Biochemist: The target is a YbjN domain-containing protein from Cellulomonas, possibly a single domain of it: MPPDTIPTDEVPMSTDAPEHELHPFAMSRVGARLDEHGDAYQVDGEGNLIGQWDAHLFRFFSLGNDGEVLQIRGRWARELPRSEFGAVLFAANGWADNVIWPKIYVRVEDDIVRVYTEHSVDYTHGVTDAQLDLHIRCGLGASLGFFQALDEQYPADE

The starting design is an 88-residue minibinder: NYYEEIRGLSREKKKEFVDEFLEKVDEYAEENPDASDAELYLLAFEYLYGEYEETGDRAILVFMLRVIELLGLEELDDIKIKVIRELQ

Backbone model:
């Protein structure tokens, strides 16, 4: 071991800058980030988080063999009849031409056209509280931006 | 990779493909009243793949891939892989 690389003191304390220390990902940490922002959410029976932003439903999943992947899935609040499937599919295709993420899904479920977004982040090597907060805000923001654009391209009748 | 090819298709061509896809879905639904939506989509995609085989029109495959990805259904994974391999 080179002499110049041996610490002369102690290992840095984890409390010195806690928001900048890497920790394993866990869904409880997503909850803590949402709590700090005053966001409302519920926990489902599988431990996923569920909340609403601008009336759009968002779910947070912990995926991967070790639960190391955060997936943020949005559902557009508007529900359309099956007859609108073509128009919505065309609009979603247009948006997908202009952005790399989030992933976009258009489904017909019980004769209702629904639009979903999906964004995943791999935390195999851990994540800081500051990074996790940023990734949650950006993931939500990207999906909300898409849903707003979809509302504008396909406005609701009054 | 295929992202640029999709962006190169005109708005009118994309509309035409969406309309044709859904027209076939509706036709197959009439012929198969008990089929699931996923089954009907697969039938429509197999029809479009046949059109590609007859015409050599790569735009059919590129658009099929985009729509398969927008649907995001596991039942379409095999046709998705088939299209990707053909585009390579």
């Amino acid at each position: 071991m080179p002499p110049d690389t041996i610490p002369t003191d102690e290992v840095p304390m984890s409390t010195d800058a806690p928001e900048h220390e890497l920790h394993p990902f866990a869904m409880s940490r997503v909850g803590a980030r949402l709590d700090e922002h005053g966001d409302a959410y519920q926990v489902d029976g599988e431990g996923n988080l569920i909340g609403q932003w601008d009336a759009h439903l968002f779910r947070f999943f912990s995926l991967g063999n070790d639960g190391e992947v955060l997936q943020i899935r949005g559902r557009w609040a508007r529900e359309l009849p099956r007859s609108e499937f073509g128009a919505v599919l065309f609009a979603a295709n247009g948006w997908a031409d202009n952005v790399i993420w989030p992933k976009i899904y258009v489904r017909v479920e019980d004769d209702i056209v629904r639009v979903y977004t999906e964004h995943s982040v791999d935390y195999t090597h851990g994540v800081t509280d500051a990074q996790l907060d940023l990734h949650i805000r950006c993931g939500l923001g990207a999906s909300l931006g898409f849903f707003q654009a979809l509302d504008e391209q396909y406005p609701a009748d009054e | 990779n295929y992202y640029e090819e999709i962006r190169g298709l005109s708005r009118e061509k994309k509309k035409e493909f969406v309309d044709e896809f859904l027209e076939k879905v509706d036709e197959y639904a009439e012929e198969n009243p008990d089929a699931s939506d996923a089954e009907l989509y697969l039938l429509a995609f197999e029809y479009l793949y046949g059109e590609y085989e007859e015409t050599g029109d790569r735009a059919i495959l590129v658009f099929m891939l985009r729509v398969i990805e927008l649907l995001g259904l596991e039942e379409l994974d095999d046709i998705k892989i088939k299209v990707i391999r053909e585009l390579q």

Where does it sit?

Structural biologist: Along a helical stretch of the target carrying R82, F85, G86, L89, F90, N93 and D97, and against the neighbouring strand from I104 to V108. The structures are computed, so every effect on binding is a prediction rather than a measurement.

Biochemist: What happens with R11A in the binder's second helix and L71G in its fourth?

Structural biologist: A large predicted loss. Originally, R11 rests against target F90, while L71 covers target F85 and hydrogen-bonds through its backbone to target R107. The new design cannot be placed reliably on the target, so its contacts are unknown. Both substitutions remove packing surface, and glycine may also loosen the helix. The starting design remains the running best.

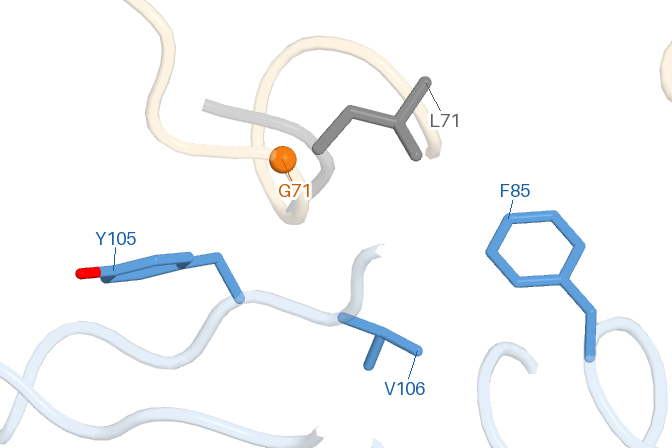
L71G near target F85, Y105 and V106, with the old side chain in gray, the new in orange and target residues in blue. Here and below, any dashes link polar atoms that lie close in one sampled model; only those that persist from model to model count as bonds in the text.

Biochemist: And L22V, in the second helix?

Structural biologist: The modelled interface improves, making this the running best. Leucine lies against target F85, whereas valine only grazes F85 and G86. Meanwhile, binder K14 and V18 gain contact with target F90, so the smaller side chain may let the helix settle differently.

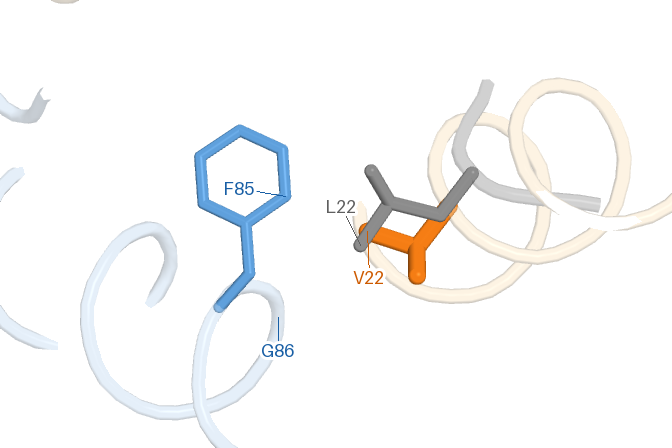
L22V beside target F85 and G86.

Biochemist: What about adding D37E and Y41Q in the third helix?

Structural biologist: Predicted affinity increases, and both join L22V in the running best. In the L22V design, D37 scarcely reaches target R82 and V108. The longer glutamate forms a salt bridge with R82 and leans on V108, while Q41 gives up most of tyrosine's contact with target F85. Binder V22 now meets F85, and binder Y3 and R7 gain hydrogen bonds to the backbone of target D97. Extra reach is a plausible explanation, but neither substitution can be credited alone.

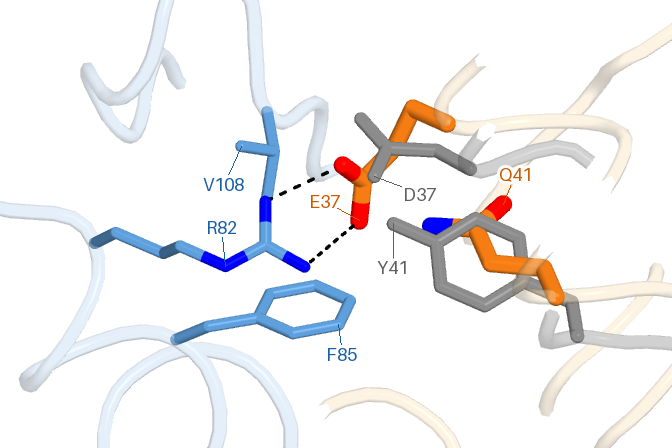
D37E and Y41Q with target R82, F85 and V108.

Biochemist: How does I6M in the first helix fare with K14L in the second?

Structural biologist: The modelled interaction gets weaker. L14 trades lysine's salt bridge to target D97 for packing against F90 and N93, and M6 loses isoleucine's faint target contacts. Binder Y3 and R7 also lose their hydrogen bonds to D97. Nonpolar contact may be poor compensation for a charge pair here.

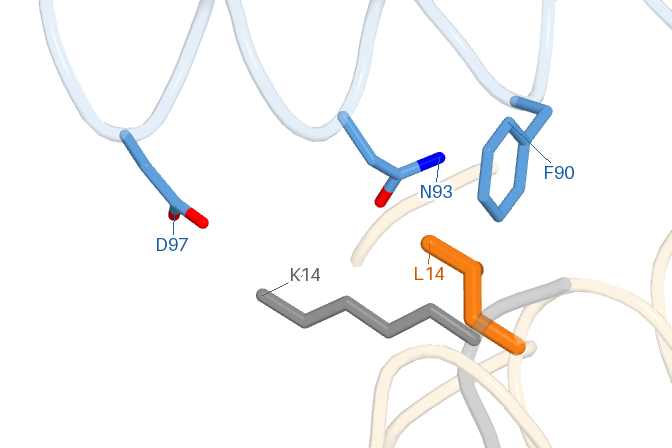
K14L among target F90, N93 and D97.

Biochemist: What does V67N do in the fourth helix?

Structural biologist: Predicted affinity is about the same, so the running best keeps valine. Packing against target L89 gives way to a hydrogen bond with target N93, while binder Y3, R7 and R66 lose hydrogen bonds to the target backbone. These changes may roughly cancel.

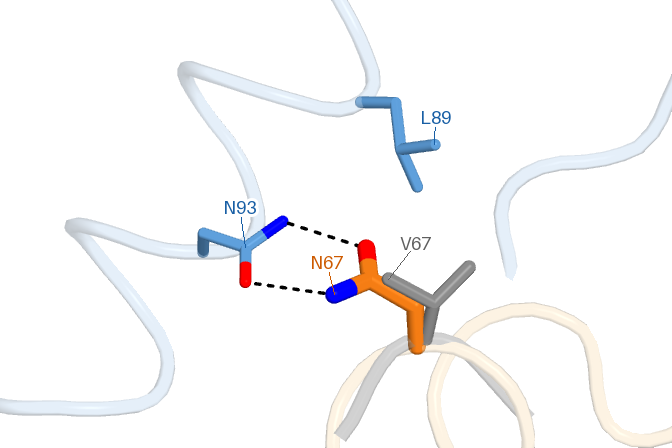
V67N beside target L89 and N93.

Biochemist: And V67K there, together with V22M?

Structural biologist: The modelled interface deteriorates sharply. K67 keeps contact with target L89 and hydrogen-bonds to its backbone and to N93, while M22 spreads from target F85 onto G86. Yet binder Y3 and R7 lose their hydrogen bonds to target D97. Burying a charge or crowding the interface could cost more than the new contacts provide.

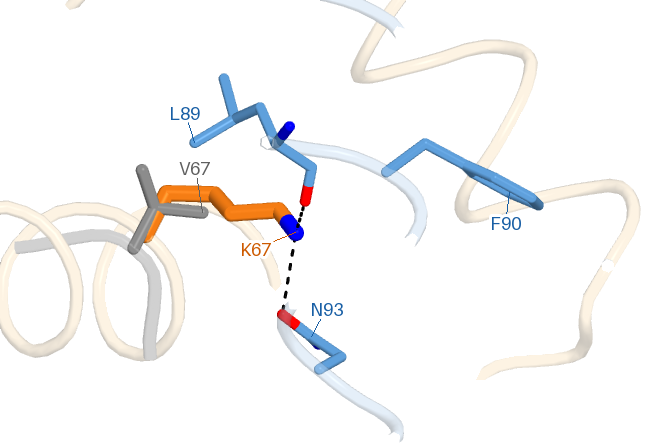
V67K with target L89, F90 and N93.

Biochemist: What about R7K in the first helix, with L71Y?

Structural biologist: Predicted affinity decreases greatly. Arginine lies against target D97 and hydrogen-bonds to its backbone, but lysine hardly reaches it. Y71 retains leucine's contacts and adds packing against target V106 and R107. The lost hydrogen bond or the bulkier ring could be responsible.

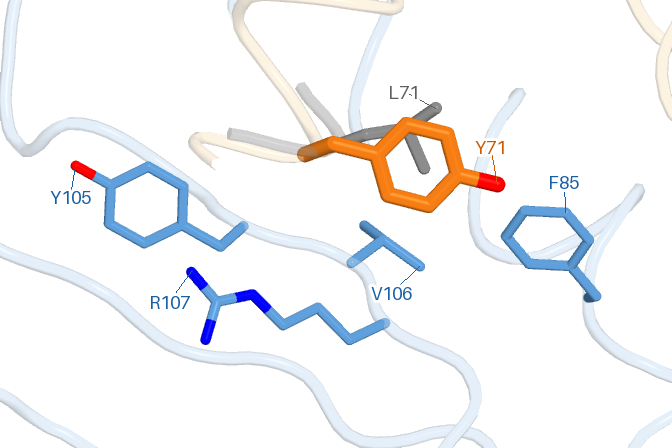
L71Y beside target F85, Y105, V106 and R107.

Biochemist: How does a design with K15D in the second helix and E37Q in the third compare?

Structural biologist: It shows a large predicted loss. D15 touches target F90 as lysine does. Q37 still meets target V108, but the salt bridge with R82 becomes a hydrogen bond from a neutral amide. The first helix's hydrogen bonds to target D97 disappear too. Losing the charge pair may matter, as may placing a carboxylate beside an aromatic ring.

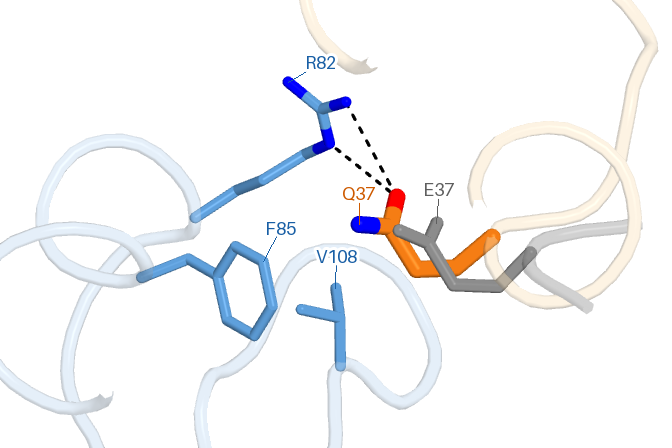
E37Q with target R82, F85 and V108.

Biochemist: And L40D in the third helix with E69M in the fourth?

Structural biologist: The modelled interaction is essentially unchanged, and neither is kept. D40 loses leucine's glancing contact with target R82, and M69 skims target I104 and Y105 just as glutamate does. Binder K14 gains contact with target N93, but both substituted positions appear peripheral.

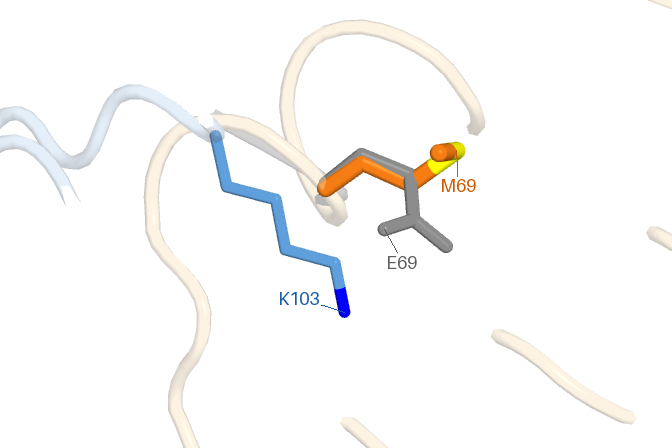
E69M near target K103.

Biochemist: What follows from R66L and L70M, both in the fourth helix?

Structural biologist: A predicted loss. R66 hydrogen-bonds to target N93, lies against N93 and A96, and forms a salt bridge with D97; leucine merely brushes N93. The first helix also loses its hydrogen bonds to D97. M70 preserves leucine's packing among target L89, A92, N93 and I104, and its backbone hydrogen bond with V106. That suggests the missing arginine matters, although it is not changed alone.

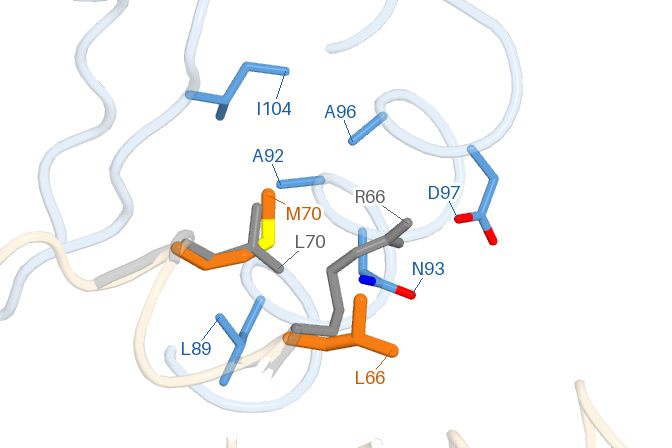
R66L and L70M with target L89, A92, N93, A96, D97 and I104.

Biochemist: What about V22S with Q41I?

Structural biologist: The modelled interface deteriorates. Serine gives up valine's packing against target F85 and only grazes G86, while I41 loses glutamine's light touch on F85. The salt bridge between binder D26 and target R82 also goes. Serine may be too small or polar for this spot.

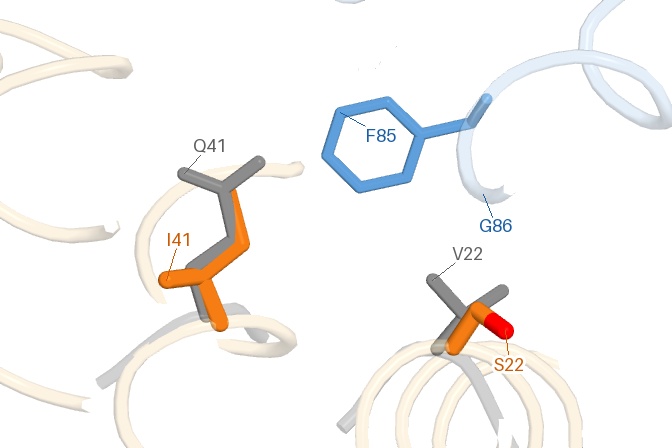
V22S and Q41I near target F85 and G86.

Biochemist: And I6M by itself?

Structural biologist: Predicted affinity holds about level, and isoleucine stays. Either side chain only skims target N93 and D97, though binder R66 loses its packing against N93. This points to K14L as the likelier cause of the loss when the two are paired.

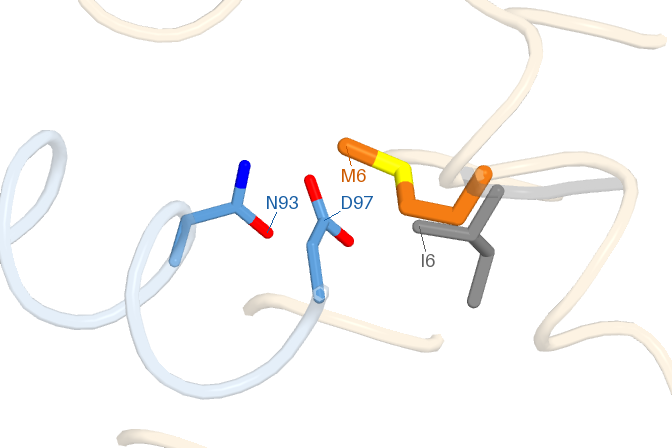
I6M near target N93 and D97.

Biochemist: What does R11I do alone?

Structural biologist: There is no clear predicted gain or loss, so it is not carried forward. Isoleucine has much less contact with target F90 than arginine, suggesting that this packing is dispensable. By inference, L71G is the stronger suspect in the design that also carries R11A.

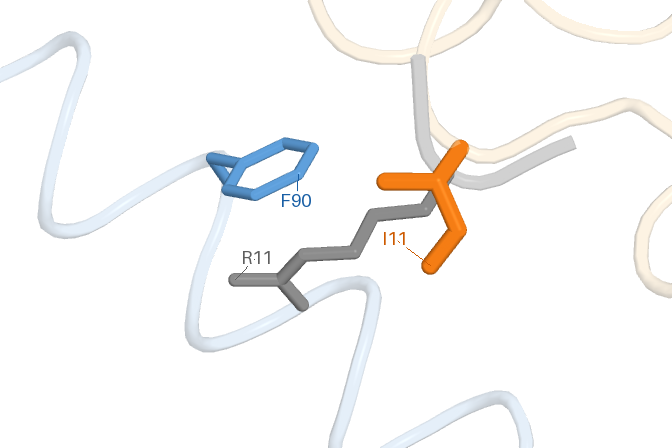
R11I beside target F90.

Biochemist: How about V18L and V22Y in the second helix?

Structural biologist: The modelled interaction gets much weaker. Binder position 18 shifts from target G86 and F90 to L89 and F90. Y22 keeps contact with target F85 and adds a hydrogen bond to the backbone of S83, but binder F21 loses contact with target L89. Glycine at target position 86 allows a close approach, which larger side chains may obstruct.

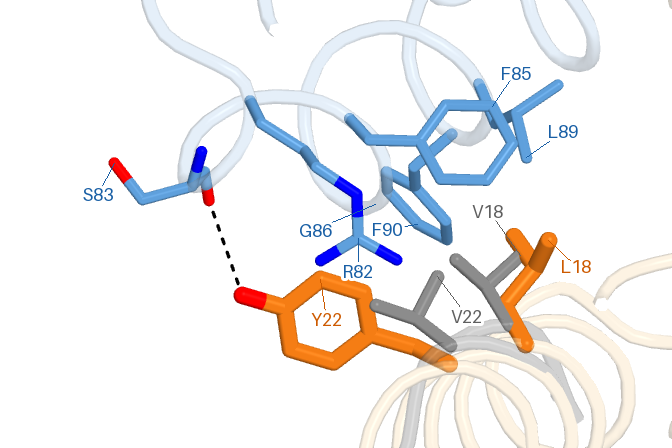
V18L and V22Y with target S83, F85, G86, L89 and F90.

Biochemist: And Y3R in the first helix, with R11P?

Structural biologist: The modelled interface is about as good as before, and neither is adopted. R3 keeps tyrosine's hydrogen bond to the backbone of target D97 but not its packing. P11 has little contact with target F90, which binder K14 now meets. Proline may be tolerated because it sits near the start of its helix.

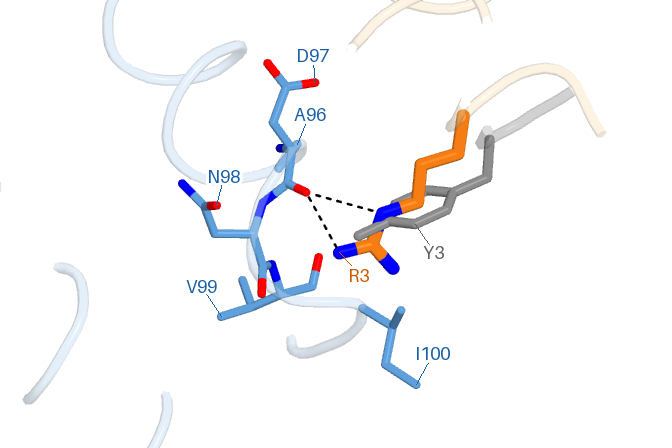
Y3R near target A96, D97, N98, V99 and I100.

Biochemist: What happens with K14R?

Structural biologist: Predicted affinity decreases. Arginine preserves the salt bridge to target D97 and adds contact with F90. However, binder Y3 and R66 lose hydrogen bonds to the target backbone, and binder R7 no longer lies against D97. The larger charged group may disturb its neighbours.

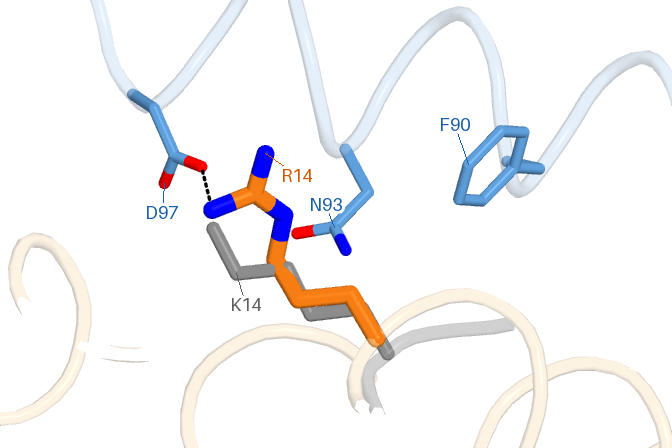
K14R among target F90, N93 and D97.

Biochemist: And F21Y in the second helix, with E69Y?

Structural biologist: That brings a large predicted loss. Y21 lies against target F85 and L89 as phenylalanine does, and Y69 stays at the fringe of target I104 and Y105, so the contacts do not explain it. Burying a hydroxyl at position 21 is one possible cost.

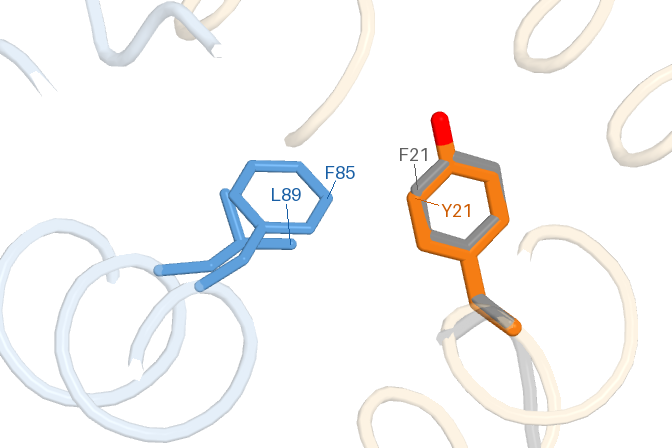
F21Y beside target F85 and L89.

Biochemist: Which design is best overall?

Structural biologist: The one carrying L22V, D37E and Y41Q, with a confidently modelled interface and a large predicted gain over the start: NYYEEIRGLSREKKKEFVDEFVEKVDEYAEENPDASEAELQLLAFEYLYGEYEETGDRAILVFMLRVIELLGLEELDDIKIKVIRELQ

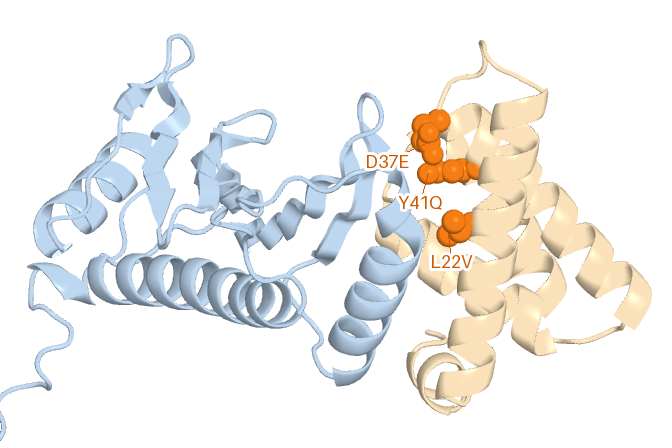
The final complex, with the target in pale blue, the binder in pale orange and the L22V, D37E and Y41Q side chains as orange spheres.

Biochemist: So what does this target want from a binder?

Structural biologist: The predictions favor a nonpolar centre flanked by complementary charges. Binder V18, F21, V22, V67, L70 and L71 cover the patch around target F85, G86, L89 and F90, while the binder backbone from L70 to G72 hydrogen-bonds to target V106 and R107. On one flank, acidic binder D26 and E37 pair with target R82. On the other, binder Y3, R7, K14 and R66 surround target D97 with hydrogen-bond donors and positive charge, and R66 also engages target N93.

Size appears to matter too: the models prefer compact valine to leucine at binder position 22, and lysine to arginine at 14. Positions 6, 11 and 40 tolerate some change, and 67 accepts asparagine. Although the evidence comes largely from paired substitutions, the predictions favor avoiding extra bulk at 18 and 22, serine at 22, tyrosine at 21, lysine at 67, glycine or tyrosine at 71, and the loss of charge at 14, 37 or 66.